# Nanobody mutations against an APC4 WD40 domain protein

The target is the anaphase-promoting complex subunit 4 WD40 domain-containing protein from rosids.

Target sequence: MIVPKMSPPKAGHGWDVESVDWHPTKALLVSGGKDSLIKLWDAKSGRELCSIHGHKNVVLCVKWNQNGNWVLTASKDQIIKLYDIRAMKELQSFRGHQKDVTC

Starting nanobody, numbered sequentially like the target: QVKLQESGGGLVQPGGSLRLSCASSVPISNFIRMGWYRQAPGKQRELVAGIIIADLTDYADSVKGRFTISRDDAKNTVFLQMNSLTTEDTAVYYCNARQGFSSPDPAYWGQGTQVTVSS

Modelled complex:
């Protein structure tokens, strides 16, 4: 199975992509953008797998944990969220200071 | 319209193996996640194993290393290979499928198949 690891997909967010991250072991990408959506992608086909409507403002950062079971997201809505992707659910929400978040 | 049909349950001795199948009336690529749950008498239904597209898998701690979930998109079927069975694995096993991450996205359930592990 050959997975291109060069460019993140941009089609689902248009030109609004703020953050992308590759899954550590699977052909899977997560992205976040100015449309406030978090998206999962099949890296082999480039197909959008699902959208997560978890934030009310720009998603500034998305990142897999080291084992690839969880995604951390941060947004201009001043909320950081933790998602369990295997279980397809939000685990926690935190209110934070979003202007200090860098990706 | 979406129908999930389990098969492969039955009576087995401790240490034995069974393979459960869940056939879908629609392409399983329509579902972001499929999985198996089980319910023993007097207990709550619990997750056994789940699989999403891109083959990311999740297992209950009690079955790790003994059970393997897999999918065959050409056959529209999800499987649960169960090895090294014990009496604690006795339960009705249910197939589950979900189309999306956020509630109230539809969830579909099969009718269940009985697995009984006894001497």
């Amino acid at each position: 199975m050959i997975v291109p690891k060069m460019s993140p997909p941009k089609a689902g967010h248009g030109w609004d992509v703020e953050s992308v991250d590759w899954h550590p072991t699977k052909a899977l990408l997560v992205s976040g953008g100015k449309d406030s959506l978090i998206k999962l992608w099949d890296a082999k086909s480039g197909r959008e797998l699902c959208s997560i409507h978890g934030h009310k403002n720009v998603v500034l950062c998305v990142k897999w944990n080291q084992n690839g079971n969880w995604v951390l997201t941060a947004s201009k809505d001043q909320i950081i969220k933790l998602y369990d992707i295997r279980a397809m659910k939000e685990l926690q929400s935190f209110r934070g200071h979003q202007k200090d978040v860098t990706c | 319209q979406v129908k999930l049909q389990e098969s492969g349950g039955g009576l087995v001795q401790p240490g034995g193996s069974l393979r459960l199948s869940c056939a879908s009336s629609v392409p399983i690529s329509n579902f972001i996640r499929m999985g198996w749950y089980r319910q023993a008498p007097g207990k709550q239904r619990e997750l056994v194993a789940g699989i999403i597209i891109a083959d990311l898998t999740d297992y209950a701690d009690s079955v790790k290393g003994r059970f393997t979930i897999s999918r065959d998109d050409a056959k529209n079927t999800v499987f649960l290979q169960m090895n090294s069975l014990t009496t604690e694995d006795t339960a009705v096993y249910y197939c589950n499928a979900r189309q999306g991450f956020s509630s109230p996205d539809p969830a579909y359930w099969g009718q269940g198949t009985q697995v009984t592990v006894s001497s």

All structures and binding outcomes here are computed predictions, not measurements.

## Phenylalanine in place of Asp58

What does an aromatic ring do at this position in the nanobody's CDR2 loop?

Prediction: Binding is sharply reduced relative to the starting design, the initial baseline. Asp58 forms a salt bridge with target Arg86, which uncharged phenylalanine cannot replace. The mutant has no reliable pose.

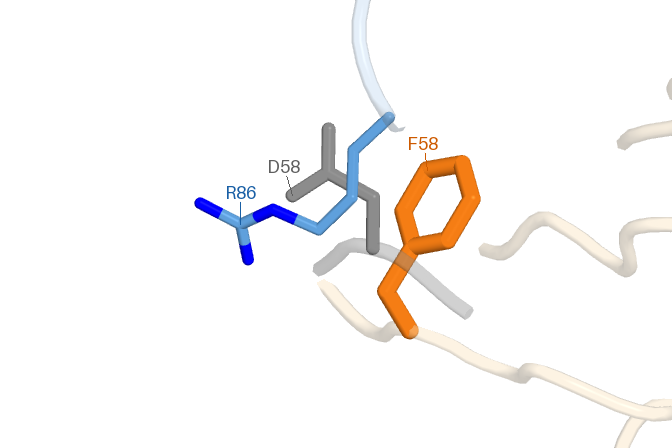
Phenylalanine in place of Asp58 near target Arg86, with the old side chain gray, the new one orange and target residues blue. Each close-up shows one of several predicted models, with close polar atoms joined by dashes; the text goes by what most predictions agree on, which may be fewer bonds.

## Serine in place of Ala54

Does adding a hydroxyl in CDR2 matter?

Prediction: Binding is essentially unchanged, and the baseline stays. Alanine grazes target Lys26, Ala27 and Leu28. Serine rests against Leu28, whose hydrocarbon side chain offers a hydroxyl no partner.

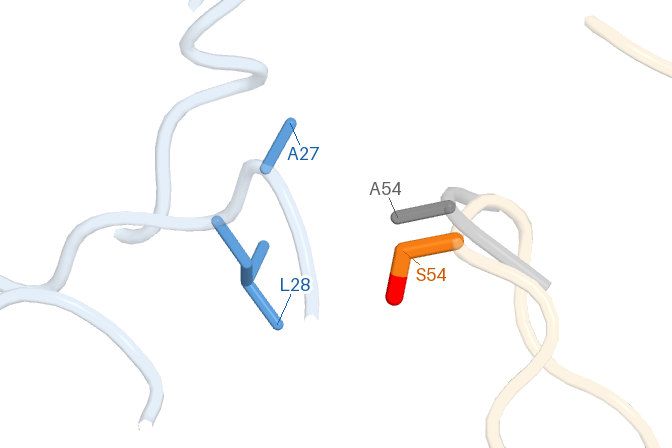
Serine at 54, with target Ala27 and Leu28.

## Threonine in place of Asp58, leucine in place of Arg98

How does removing a charge from both CDR2 and CDR3 fare?

Prediction: The calculation strongly disfavors the pair and finds no dependable pose. Threonine cannot form the salt bridge to target Arg86, and leucine's side chain cannot reproduce Arg98's hydrogen bond to the target's Ala87 backbone. Either loss could contribute.

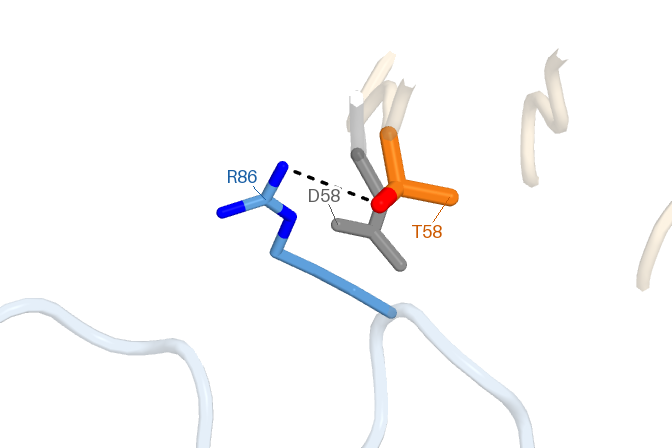
Threonine at 58, with target Arg86.

## Phenylalanine in place of Asp55, glutamate in place of Asp58

Can CDR2 take a ring and a longer acid?

Prediction: Binding is greatly reduced, with no settled pose. Asp55 only brushes target Lys26. Glutamate keeps the charge that pairs Asp58 with target Arg86, so reach may matter too, although the phenylalanine could equally be responsible.

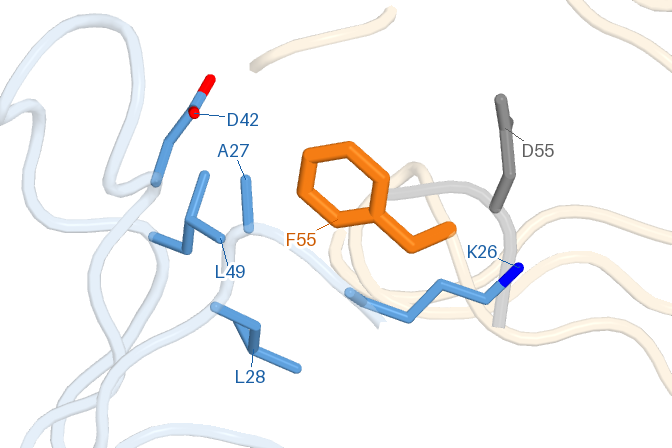
Phenylalanine at 55, with target Lys26, Ala27, Leu28, Asp42 and Leu49.

## Tryptophan in place of Phe101

What follows from a larger ring system in CDR3?

Prediction: Binding is improved, and this mutant becomes the baseline. Both side chains lie against target Ile52, Tyr83, Ile85, Met88 and Lys89. Tryptophan's broader surface probably covers this largely hydrophobic patch more fully.

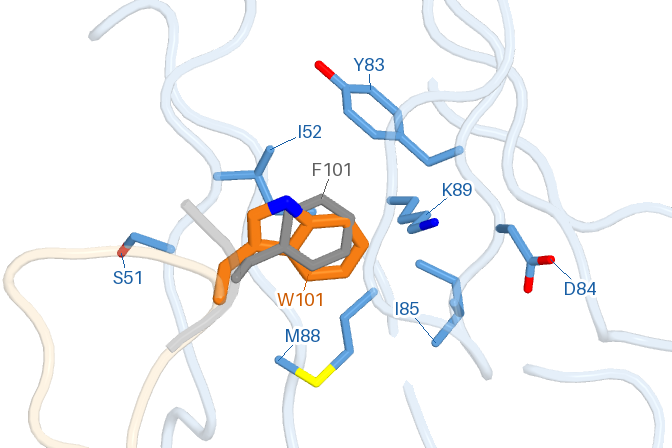
Tryptophan at 101, with target Ser51, Ile52, Tyr83, Asp84, Ile85, Met88 and Lys89.

## Leucine in place of Ile52, valine in place of Ala54

How do two aliphatic mutations in the nanobody's CDR2 fare?

Prediction: The pair is favored by the calculation, and both join Trp101 in the baseline. The nanobody's Ile52 only skims target Leu28, Ile85 and Arg86, whereas leucine packs against the latter two. Valine keeps the contact that alanine now makes with Leu28 and brings more nonpolar surface. A snugger fit is plausible, but neither mutation can be credited alone.

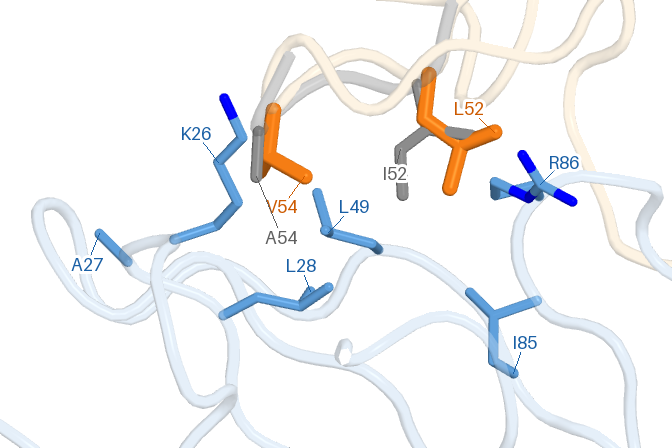
Leucine at 52 and valine at 54, with target Lys26, Ala27, Leu28, Leu49, Ile85 and Arg86.

## Threonine in place of Ser29, glutamate in place of Ser102

What do these polar mutations in CDR1 and CDR3 do?

Prediction: Binding is about the same, so neither is kept. Residue 29 hydrogen-bonds to target Arg47 through its backbone, which threonine preserves. Ser102 has no stable contact, and glutamate only just reaches target His53.

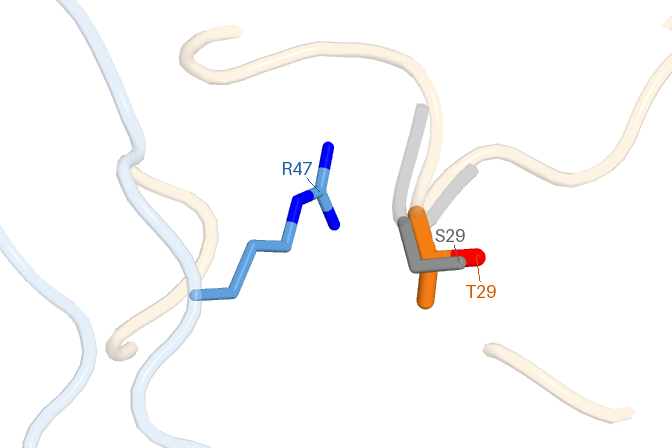
Threonine at 29, with target Arg47.

## Arginine in place of Asn30, serine in place of Val54, phenylalanine in place of Trp101

What happens when all three CDR loops change?

Prediction: The combination is computed to be highly unfavorable, and its pose is uncertain. Asn30 has only a glancing contact with target Arg47. The other mutations shrink side chains that lie on target Leu28 and the Tyr83 patch, so lost hydrophobic packing may contribute.

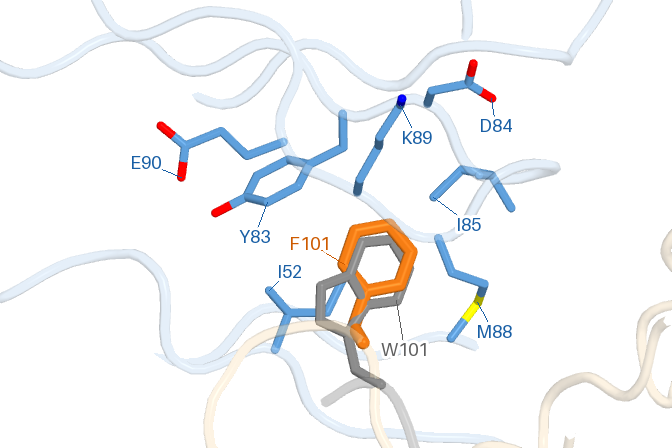
Phenylalanine at 101, with target Ile52, Tyr83, Asp84, Ile85, Met88, Lys89 and Glu90.

## Asparagine in place of Ser29, valine in place of Ile53

Do conservative mutations in CDR1 and CDR2 register?

Prediction: Binding is effectively unchanged, as is the baseline. Asparagine retains the backbone hydrogen bond to target Arg47, and valine, like isoleucine, sits against target Leu49. The nanobody's Leu52 loses its packing on target Ile85 at no evident cost.

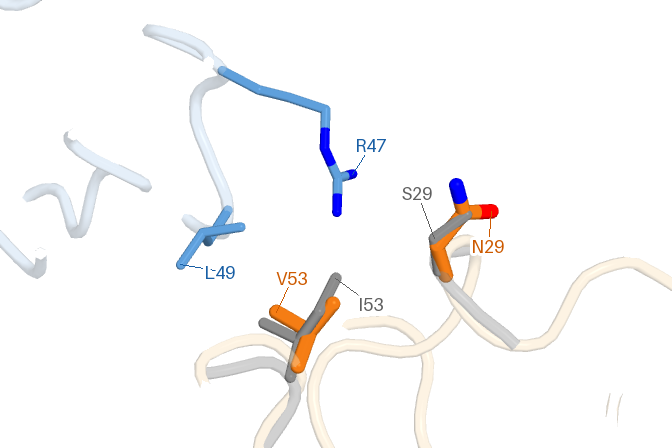
Valine at 53 and asparagine at 29, with target Arg47 and Leu49.

## Leucine in place of Ile53, proline in place of Asp55, lysine in place of Asp58

How does CDR2 respond to this triple mutation?

Prediction: Binding is much reduced, and no credible pose emerges. Lysine puts a positive charge where Asp58 pairs with target Arg86, which suggests repulsion. Proline may also constrain the loop near target Lys26, and leucine reshapes the side chain facing target Leu49.

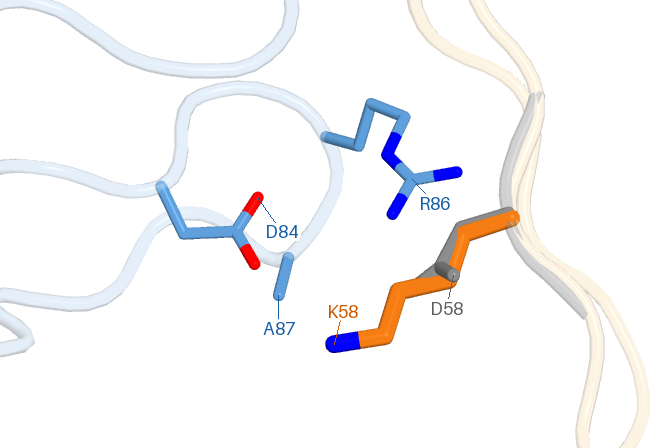
Lysine at 58, overlaid on the baseline pose, with target Asp84, Arg86 and Ala87.

## Isoleucine in place of Leu52, phenylalanine in place of Leu56, asparagine in place of Asp58

What comes of an isomer, a ring and an amide in CDR2?

Prediction: The calculation heavily disfavors this mutant. Isoleucine trades target Ile85 for Met88 while staying on Arg86. Phenylalanine spreads beyond Leu56's partner, Arg86, to target Lys26, Leu28 and Ile85, and nanobody Asp55 gains a salt bridge to Lys26.

However, neutral asparagine loses the salt bridge to Arg86, nanobody Arg33 loses its hydrogen bond to the Arg86 backbone, and Val54 leaves Leu28. The new contacts apparently cannot compensate.

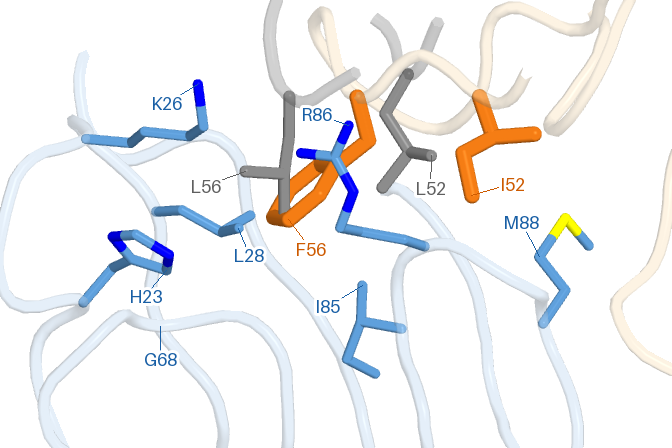
Phenylalanine at 56 and isoleucine at 52, with target His23, Lys26, Leu28, Gly68, Ile85, Arg86 and Met88.

## Tyrosine in place of Val54, tryptophan in place of Leu56

How do two bulky aromatics fare in CDR2?

Prediction: Binding is reduced. Tyrosine leaves target Leu28 to pack on Asp42 and Lys44, hydrogen-bonding to Asp42. Tryptophan keeps target Arg86 and adds His23, Lys26, Leu28, Gly68, Asn69 and Ile85. Nanobody Asp55 pairs with Lys26, but Asp58 loses its salt bridge to Arg86, which may outweigh the wider contact.

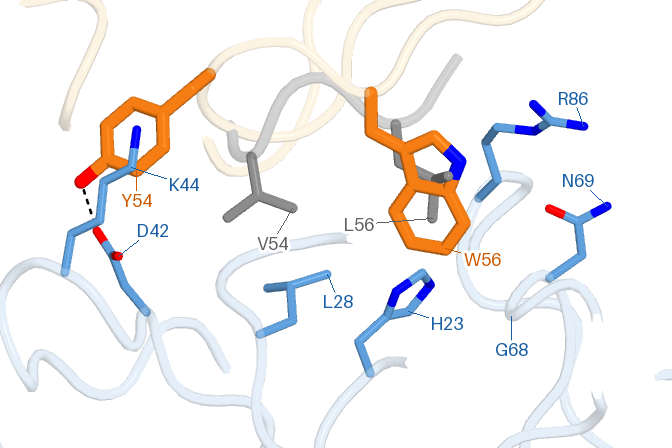
Tryptophan at 56 and tyrosine at 54, with target His23, Leu28, Asp42, Lys44, Gly68, Asn69 and Arg86.

## Phenylalanine in place of Trp101

What does the original CDR3 ring do alongside the current CDR2?

Prediction: The reversal is computed to be unfavorable. Phenylalanine still meets target Ile52, Tyr83, Ile85, Met88 and Lys89. Since the partners are identical, tryptophan's advantage probably lies in how much of them it covers.

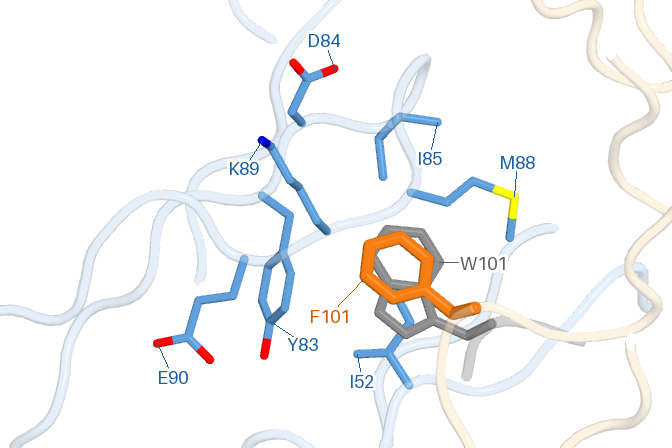
Phenylalanine at 101, with target Ile52, Tyr83, Asp84, Ile85, Met88, Lys89 and Glu90.

## Methionine in place of Leu52, alanine in place of Leu56

Can CDR2 exchange these leucines for a flexible chain and a methyl group?

Prediction: Binding is severely reduced, without a trustworthy pose. Both leucines lean on target Arg86, and Leu52 also on Ile85. Alanine may be too short to maintain that packing, though methionine's share is unknown.

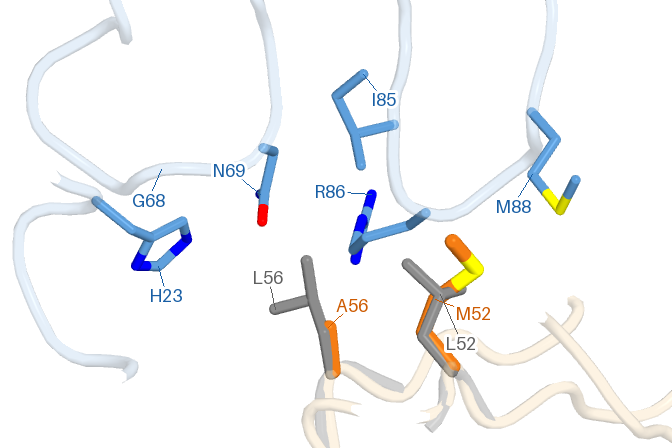
Alanine at 56 and methionine at 52, overlaid on the baseline pose, with target His23, Gly68, Asn69, Ile85, Arg86 and Met88.

## Aspartate in place of Leu56

What does another acid in CDR2 do?

Prediction: It is strongly disfavored by the calculation, which yields no convincing pose. Although target Arg86 is positive, leucine probably suits the hydrocarbon part of its side chain. Aspartate removes that nonpolar surface and adds a charge close to nanobody Asp55 and Asp58.

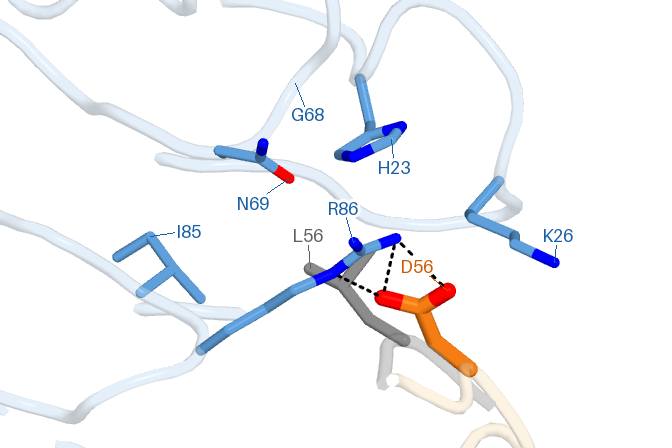
Aspartate at 56, with target His23, Lys26, Gly68, Asn69, Ile85 and Arg86.

## Arginine in place of Asn30, glycine in place of Asp55, phenylalanine in place of Trp101

How does this mutant, altered in every CDR, compare?

Prediction: Binding is reduced. Arginine and glycine, like the residues they replace, merely graze target Arg47 and Lys26, respectively. Phenylalanine loses target Ile85, while nanobody Leu52 picks up Met88. The smaller ring is unfavorable alone and could account for the decline.

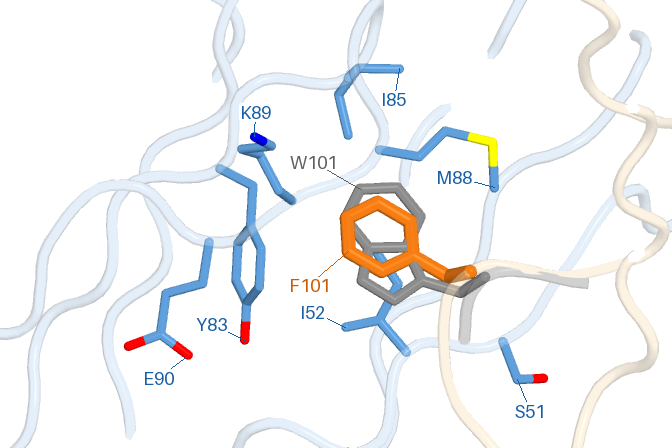
Phenylalanine at 101, with target Ser51, Ile52, Tyr83, Ile85, Met88, Lys89 and Glu90.

## Tyrosine in place of Ser29, glutamine in place of Asp55, tyrosine in place of Arg98

What do tyrosines in CDR1 and CDR3 do alongside an amide in CDR2?

Prediction: The set is computed to be very unfavorable, with no well-defined pose. In the baseline, Ser29's backbone bonds to target Arg47, Asp55 brushes Lys26 and Arg98 lies on Met88. The rigid rings may fit poorly, but these contacts do not identify a cause.

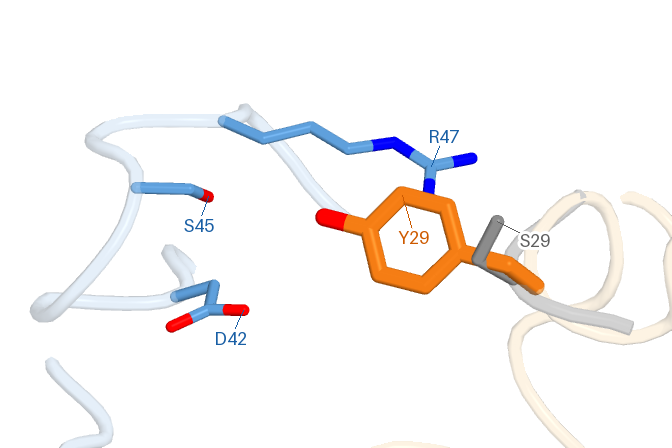
Tyrosine at 29, with target Asp42, Ser45 and Arg47.

## Arginine in place of Asn30, glutamate in place of Ser102, serine in place of Pro104

What happens with one mutation in CDR1 and two in CDR3?

Prediction: Binding is improved, and all three are kept. Unlike Ser102, glutamate packs against target His53 and hydrogen-bonds to both its side chain and backbone. Residue 30 still only grazes target Arg47, and neither proline nor serine at 104 makes a lasting contact.

Glu102 brings no gain when paired with Thr29, so its surroundings seem to matter. Removing the proline might free the loop to reach His53, but no mutant isolates this.

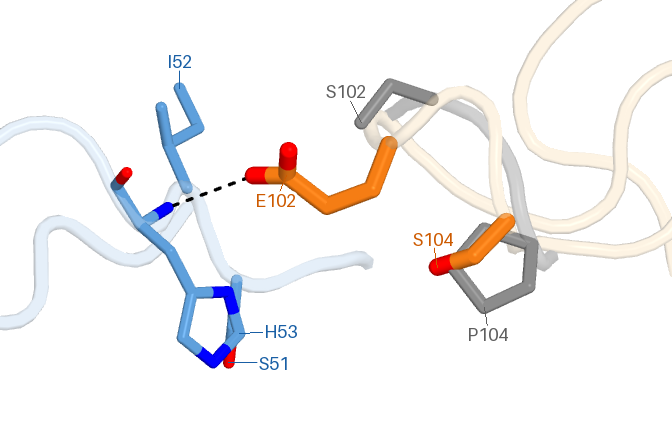
Glutamate at 102 and serine at 104, with target Ser51, Ile52 and His53.

## What this target wants from a binder

The best design carries Arg30, Leu52, Val54, Trp101, Glu102 and Ser104. Its predicted binding is greatly improved over the start, with moderate confidence in the modelled interface.

Final sequence: QVKLQESGGGLVQPGGSLRLSCASSVPISRFIRMGWYRQAPGKQRELVAGILIVDLTDYADSVKGRFTISRDDAKNTVFLQMNSLTTEDTAVYYCNARQGWESSDPAYWGQGTQVTVSS

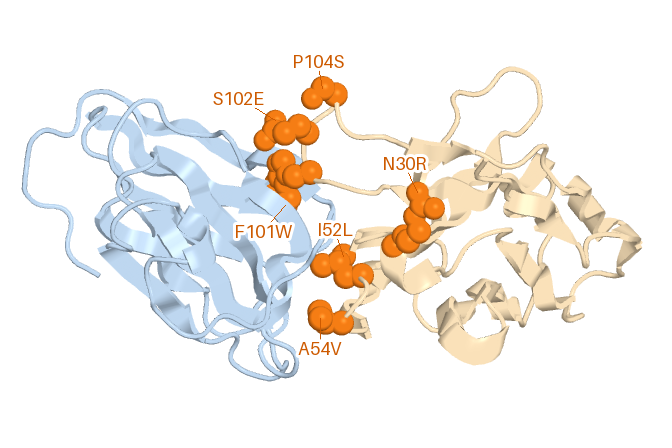
The final complex, with the target pale blue, the nanobody pale orange and side chains that differ from the start as orange spheres.

The predictions favor a nanobody that surrounds target Arg86, with Asp58 for the salt bridge, leucines at 52 and 56 for packing, and hydrogen bonds from Arg33 and the Thr57 backbone. In CDR3 they favor tryptophan at 101, covering target Cys50, Ile52, Tyr83, Ile85, Met88 and Lys89. Glu102 beside target His53 is favored in company with Arg30 and Ser104.

Compact aliphatic side chains at nanobody positions 32, 53 and 54 suit target Leu49 and Leu28, while nanobody Ile32, Arg33 and Arg98 rest on Met88. Position 29 binds through its backbone and accepts small polar residues.

The calculations disfavor every mutant that replaces Asp58 or Leu56, although most carry other mutations too. They also argue against a smaller ring at 101, and against bulky CDR2 aromatics that widen contact at the expense of the Arg86 salt bridge.